# Mutating a nanobody against an Alistipes PcfJ domain-containing protein

Target, a PcfJ domain-containing protein from Alistipes (possibly a single domain of it): MRKEDLQRKMQQAQAAEEQFRELKSRFFGISFADGTIRVRVLQSVAEHLLEGELMHHCVFTNNYYARPESLILTAQIGEQHIETIEVSLETFQIVQSRGVCNRPTAYHDRIIGLVEQNMEQIRRCASA

Starting nanobody: EVQLVESGGGLVQAGGSLRLSCVASGITLDSSPLAWYRQPPGNERDWVATIVRGVTNYADSVKGRFTVSRDNAKNTLYLQMNSLEPEDTATYYCWDSYHFIWGQGTLVTVSS

The site on the target includes a helix carrying Gln19, Glu22 and Leu23, the stretch from Tyr65 to Glu69, and a loop around Glu90. The nanobody meets it with all three CDRs and several framework residues. Numbering runs sequentially along each chain, without an antibody scheme. All structures here are predicted, and every verdict on binding is computed from them rather than measured.

## The CDRs along the Gln19–Arg26 stretch

Step 1. As for Thr50→Leu in CDR2, the binder ends up with worse predicted binding. The binder's Thr50 lies against the target's Leu23 and hydrogen bonds to the backbone of its Ala66. With leucine, the complex cannot be modelled reliably. Leucine is bulkier and has no hydroxyl, so crowding or a lost hydrogen bond could be responsible. Thr50 stays.

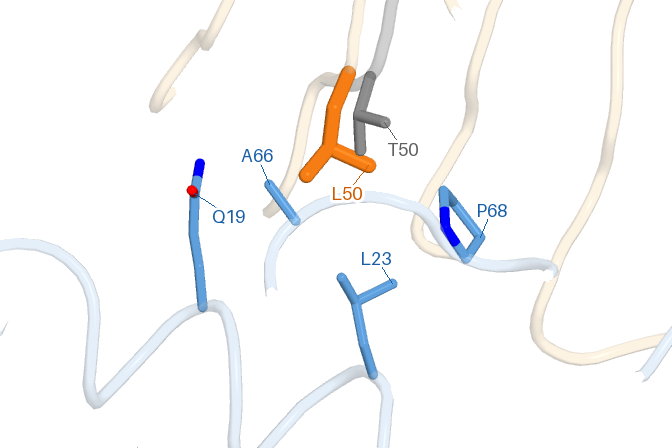
Thr50→Leu near the target's Gln19, Leu23, Ala66 and Pro68, with the old side chain in gray, the new one in orange and target residues in blue. Each close-up shows one of several predicted models, with close polar atoms joined by dashes; the discussion ignores those that don't recur across predictions.

Step 2. The Tyr98→Thr variant, in CDR3, probably binds about as strongly as the running best. The binder's Tyr98 hydrogen bonds to the target's Arg26 through its own backbone, while threonine only grazes that arginine. Neither the ring nor the bond seems to contribute much. With nothing gained, tyrosine is retained.

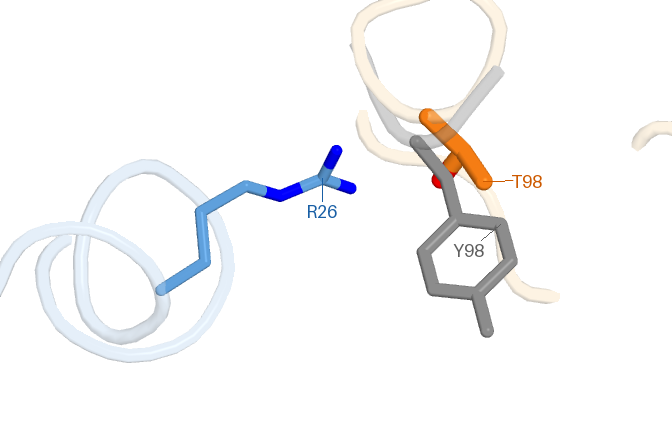
Tyr98→Thr beside the target's Arg26.

Step 3. Swap in Pro33→Val in CDR1 and the model gives a weaker binder. The binder's Pro33 rests on the target's Leu23, and the valine variant has no dependable placement. Both side chains are small and nonpolar, so the difference may lie in proline's ring, which restrains the backbone and could hold CDR1 in shape. The mutation is dropped.

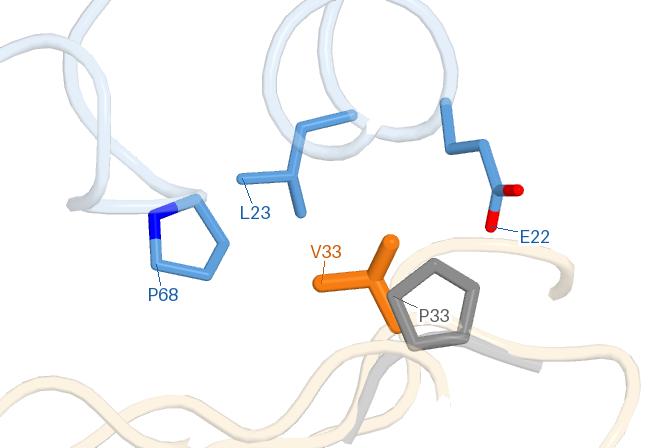
Pro33→Val, with the variant laid onto the earlier design's pose, near the target's Glu22, Leu23 and Pro68.

Step 4. With Val55→Gln in CDR2, the binder is expected to bind about as well as before. The binder's Val55 sits against the target's Gln19, whereas glutamine only brushes Ala15 and Gln19. A flexible polar side chain appears to be tolerated here without adding anything useful. The starting design remains the running best.

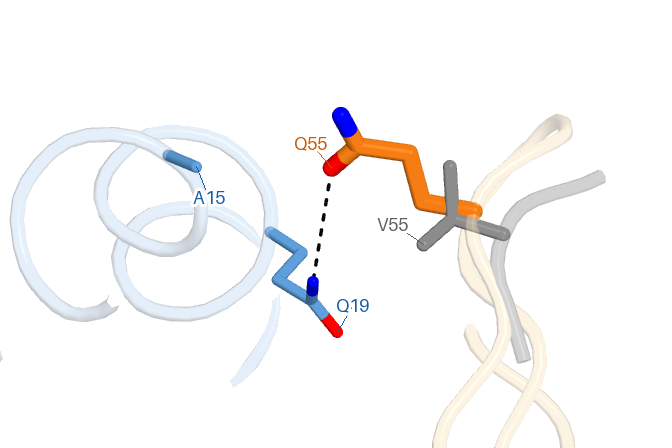
Val55→Gln beside the target's Ala15 and Gln19.

Step 5. The Asn57→Phe variant, also in CDR2, is predicted to bind far more strongly. The binder's Asn57 touches only the target's Ala66. Phenylalanine keeps that contact and extends to Ala16, Gln19 and Tyr65, while the binder's Tyr37 picks up the target's Pro68. A broad nonpolar ring plausibly suits this patch of alanine methyls and tyrosine, burying surface that a short amide leaves uncovered. This variant becomes the running best.

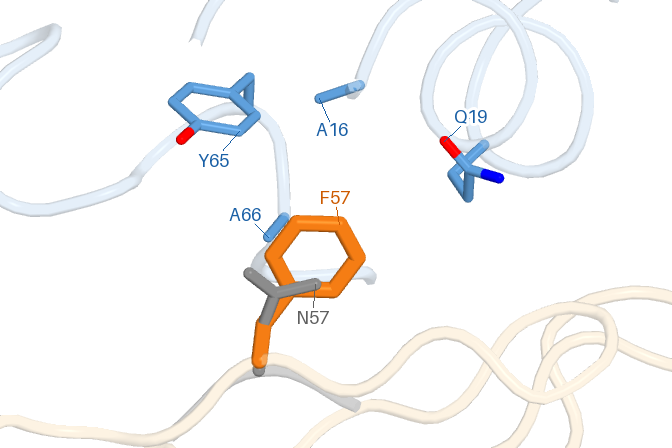
Asn57→Phe among the target's Ala16, Gln19, Tyr65 and Ala66.

Step 6. Put Ser97→Leu into CDR3 and the computed result is a weaker binder. The binder's Ser97 is just within reach of the target's Leu23, Arg26 and Pro68. Leucine makes firmer contact with Leu23, and the binder's Trp95 gains contact with the target's Glu69. These contacts look favorable and do not explain the loss. Ser97 is kept.

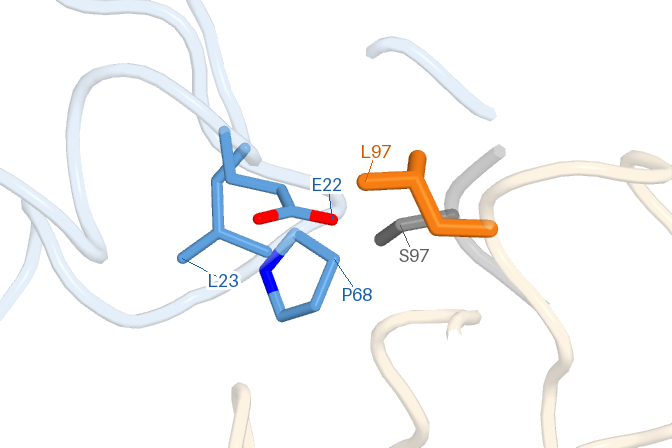
Ser97→Leu near the target's Glu22, Leu23 and Pro68.

## CDR2 between the helix and Ala66

Step 7. As for Val52→Ile, the binder ends up binding far worse in the prediction. The binder's Val52 nestles among the target's Gln19, Glu22 and Leu23, all on one face of the helix. Isoleucine adds only one carbon, yet the model no longer settles on a trustworthy complex. The likely reading is a snug fit with no room to spare, and valine stays.

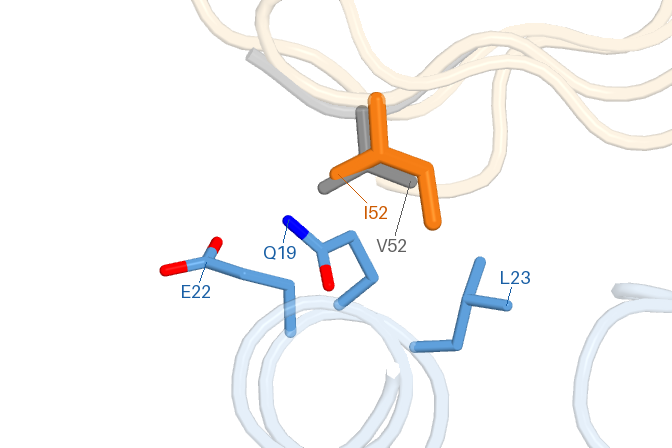
Val52→Ile against the target's Gln19, Glu22 and Leu23.

Step 8. The Val52→Asn variant probably binds far less strongly. In place of valine's contacts with the target's Gln19, Glu22 and Leu23, there is again no reliable binding geometry. Asparagine is close to valine in size, but polar and differently branched. Taken with isoleucine, this suggests that the spot needs both valine's shape and its nonpolar surface. The running best is unchanged.

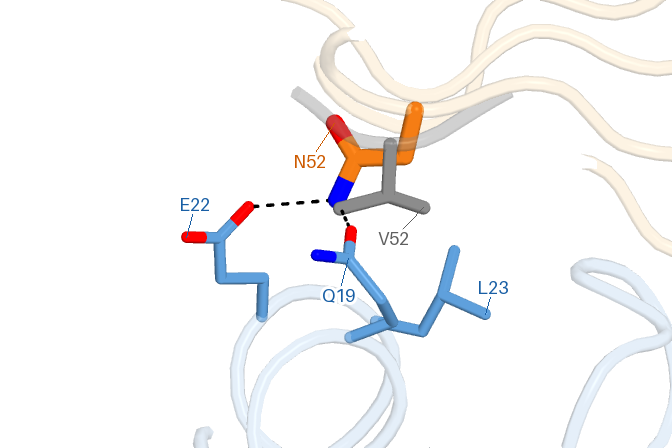
Val52→Asn against the target's Gln19, Glu22 and Leu23.

Step 9. Swap in Val55→Leu and the design is expected to be a much weaker binder. Where the binder's valine leans on the target's Gln19, leucine leaves the whole placement uncertain. Length alone is an unlikely cause, since glutamine is tolerated here. Leucine's bulky, forked end may be harder to accommodate than a flexible chain ending in a flat amide. Val55 remains.

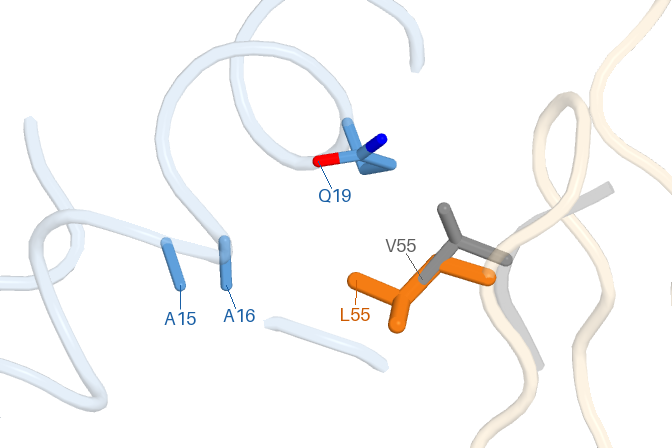
Val55→Leu near the target's Ala15, Ala16 and Gln19.

Step 10. With Phe57→Leu, modelled binding ends up far worse. Leucine holds on to the target's Ala66 but gives up the ring's contacts with Ala16, Gln19 and Tyr65. Elsewhere, the backbone of the binder's Ser97 gains a hydrogen bond to the target's Arg26, and the binder's Arg53 loses its packing against the target's Glu22. Leucine reaches no more of the patch than asparagine does, so coverage seems to matter more than hydrophobicity alone. Phe57 is retained.

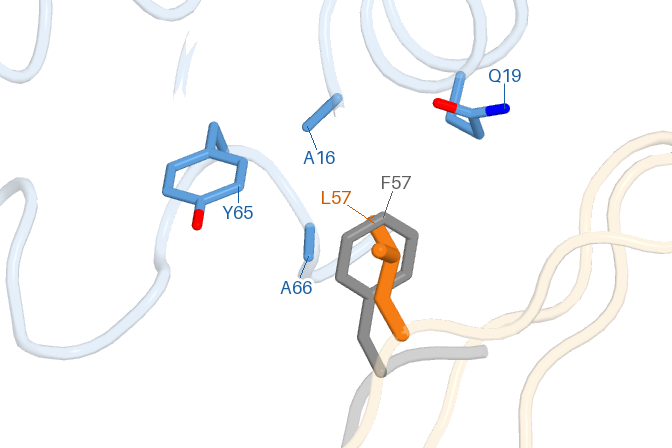
Phe57→Leu among the target's Ala16, Gln19, Tyr65 and Ala66.

Step 11. The Phe57→Pro variant is likewise predicted to bind far less strongly, and it yields no credible docked structure. Proline is presumably too short to span the target's Ala16, Gln19, Tyr65 and Ala66 as phenylalanine does. It also lacks a backbone NH and may distort the binder's strand. The running best keeps its aromatic ring.

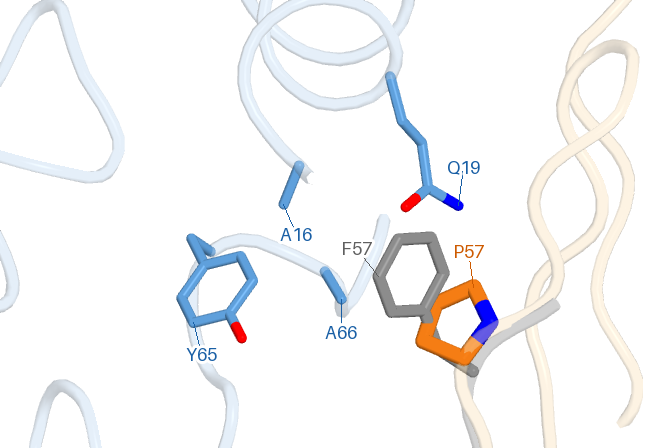
Phe57→Pro among the target's Ala16, Gln19, Tyr65 and Ala66.

## CDR3 and the Leu89–Phe92 loop

Step 12. Swap in Phe100→Arg and the prediction is a far stronger binder. The binder's Phe100 lies against the target's Arg26, Phe27 and Ala126. Arginine trades these for a hydrogen bond to the backbone of the target's Leu89 and contact with its Phe92. The binder's Thr50 also gains contact with the target's Pro68, and its Tyr98 now hydrogen bonds to the target's Glu22.

Arginine's length and hydrogen-bond donors plausibly suit this loop, where a backbone carbonyl can accept a bond that phenylalanine cannot offer. The changes elsewhere suggest that the wider interface adjusts too. The new running best carries both Phe57 and Arg100.

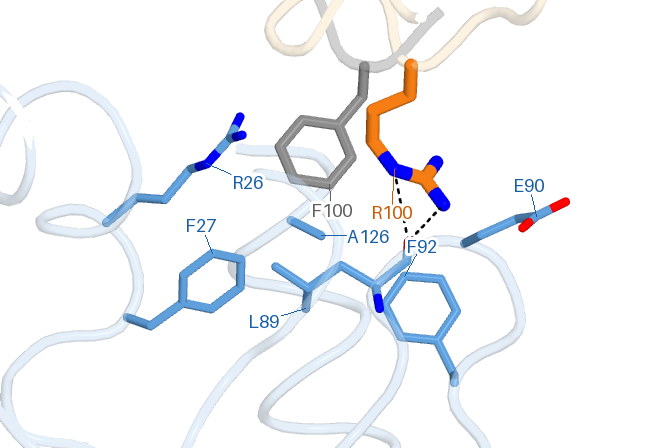
Phe100→Arg with the target's Arg26, Phe27, Leu89, Glu90, Phe92 and Ala126.

## The binder's loops around Glu22

Step 13. As for Arg53→His in CDR2, the binder ends up with poorer computed binding. The binder's Arg53 forms a salt bridge with the target's Glu22, a residue that histidine hardly reaches. Histidine is shorter and mostly uncharged at neutral pH, so the lost ion pair is the probable cause. Arg53 stays.

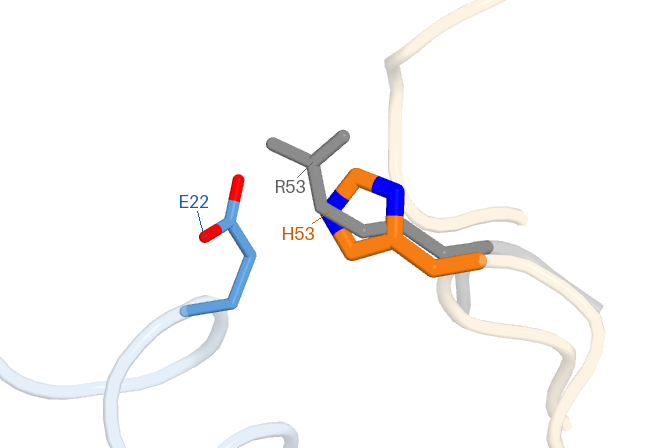
Arg53→His opposite the target's Glu22.

Step 14. The Val55→Leu variant, now made with Arg100 present, again probably binds far less strongly. This time its contacts can be read: leucine touches the target's Glu18 as well as the Gln19 that valine meets. The binder's Thr50 gains contact with the target's Leu23, and its Arg100 with the target's Glu90.

The framework, however, loses ground. The binder's Arg45 gives up its salt bridge to the target's Glu90. Its Tyr37 leaves the target's Pro68 and swaps a hydrogen bond to the Glu69 backbone for one to that side chain. Accommodating leucine seems to shift the whole nanobody, at the expense of distant contacts. Valine is kept.

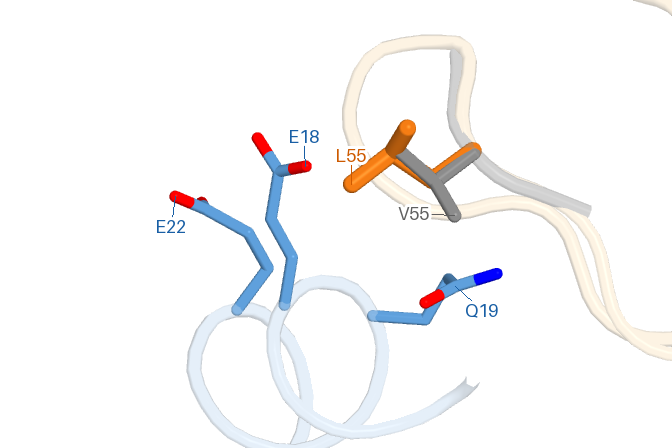
Val55→Leu, with the old binder laid onto the new pose, near the target's Glu18, Gln19 and Glu22.

Step 15. Bring in Tyr98→Thr on this running best and the variant is expected to bind much as before. The binder's Tyr98 now both touches and hydrogen bonds to the target's Glu22, while threonine merely skims the target's Arg26. Losing the bond has no clear cost, so it is unlikely to be the main source of the gain from Arg100. Tyrosine remains in place.

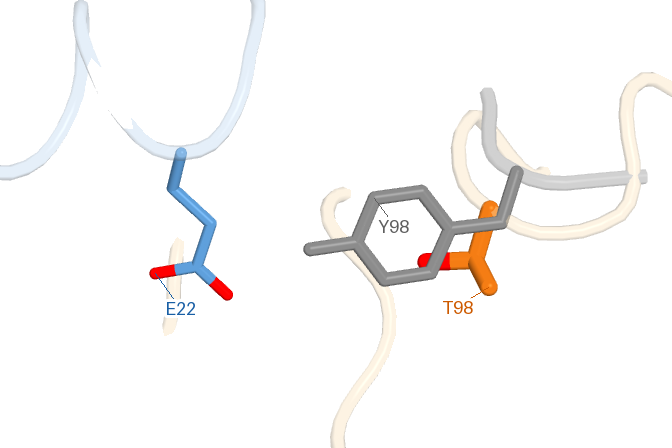
Tyr98→Thr near the target's Glu22.

Step 16. With Arg53→Glu, the binder ends up far worse in predicted binding. The salt bridge to the target's Glu22 gives way to a negative charge close to that same carboxylate. The penalty exceeds histidine's, as would be expected if histidine only removes an attraction while glutamate adds repulsion. The mutation is not carried forward.

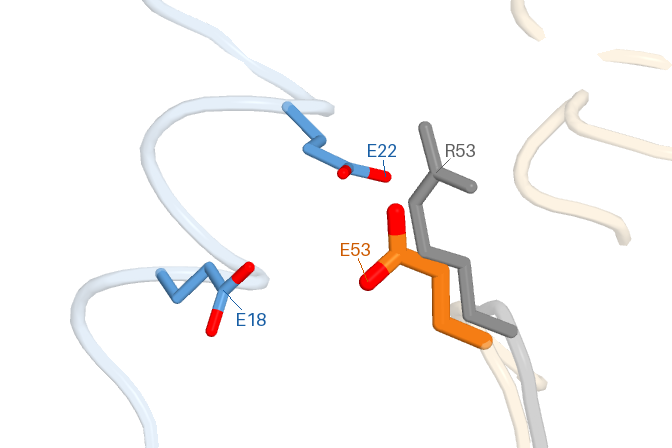
Arg53→Glu near the target's Glu18 and Glu22.

## The whole interface

The best design overall is the starting nanobody with Asn57→Phe and Phe100→Arg. It is predicted to bind far better than the start, and its interface is modelled with confidence.

Final nanobody: EVQLVESGGGLVQAGGSLRLSCVASGITLDSSPLAWYRQPPGNERDWVATIVRGVTFYADSVKGRFTVSRDNAKNTLYLQMNSLEPEDTATYYCWDSYHRIWGQGTLVTVSS

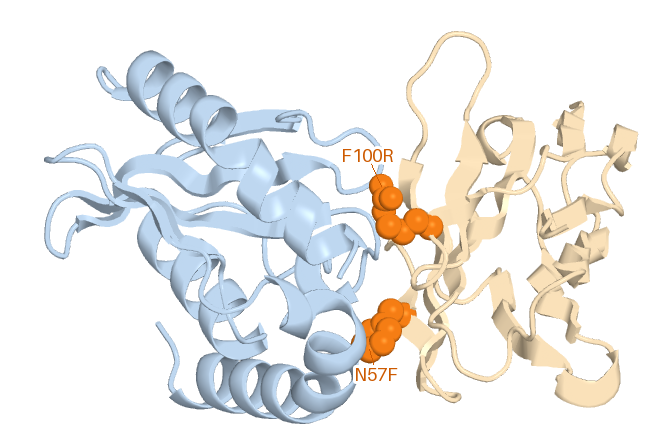
The whole final complex, with the target in pale blue, the binder in pale orange and the side chains that differ from the start as orange spheres.

The predictions favor an aromatic ring at binder position 57, covering the target's Ala16, Gln19, Tyr65 and Ala66. At binder position 100 they favor arginine, a long hydrogen-bond donor that reaches the target's Leu89 backbone and lies against its Phe92. At binder position 53 they favor a positive charge facing the target's Glu22.

Compact residues appear to suit the rest of the helix contact: the binder's Pro33 and Val52 beside the target's Leu23, with Ser97 nearby and Thr50 bonded to the target's Ala66 backbone. Binder position 98 accepts tyrosine or threonine, and position 55 valine or glutamine. In the framework, the binder's Tyr37 meets the target's Pro68 and Glu69, its Trp47 meets Asn63, Ala66 and Arg67, and its Arg45 and Trp102 meet Glu90. These are never mutated, so their individual worth is untested.

In the binder, the predictions argue against leucine at 50, 55 or 97, valine at 33, isoleucine or asparagine at 52, a smaller side chain at 57, and histidine or especially an acid at 53. Added nonpolar bulk helps in these models only where it covers the patch by the target's Tyr65.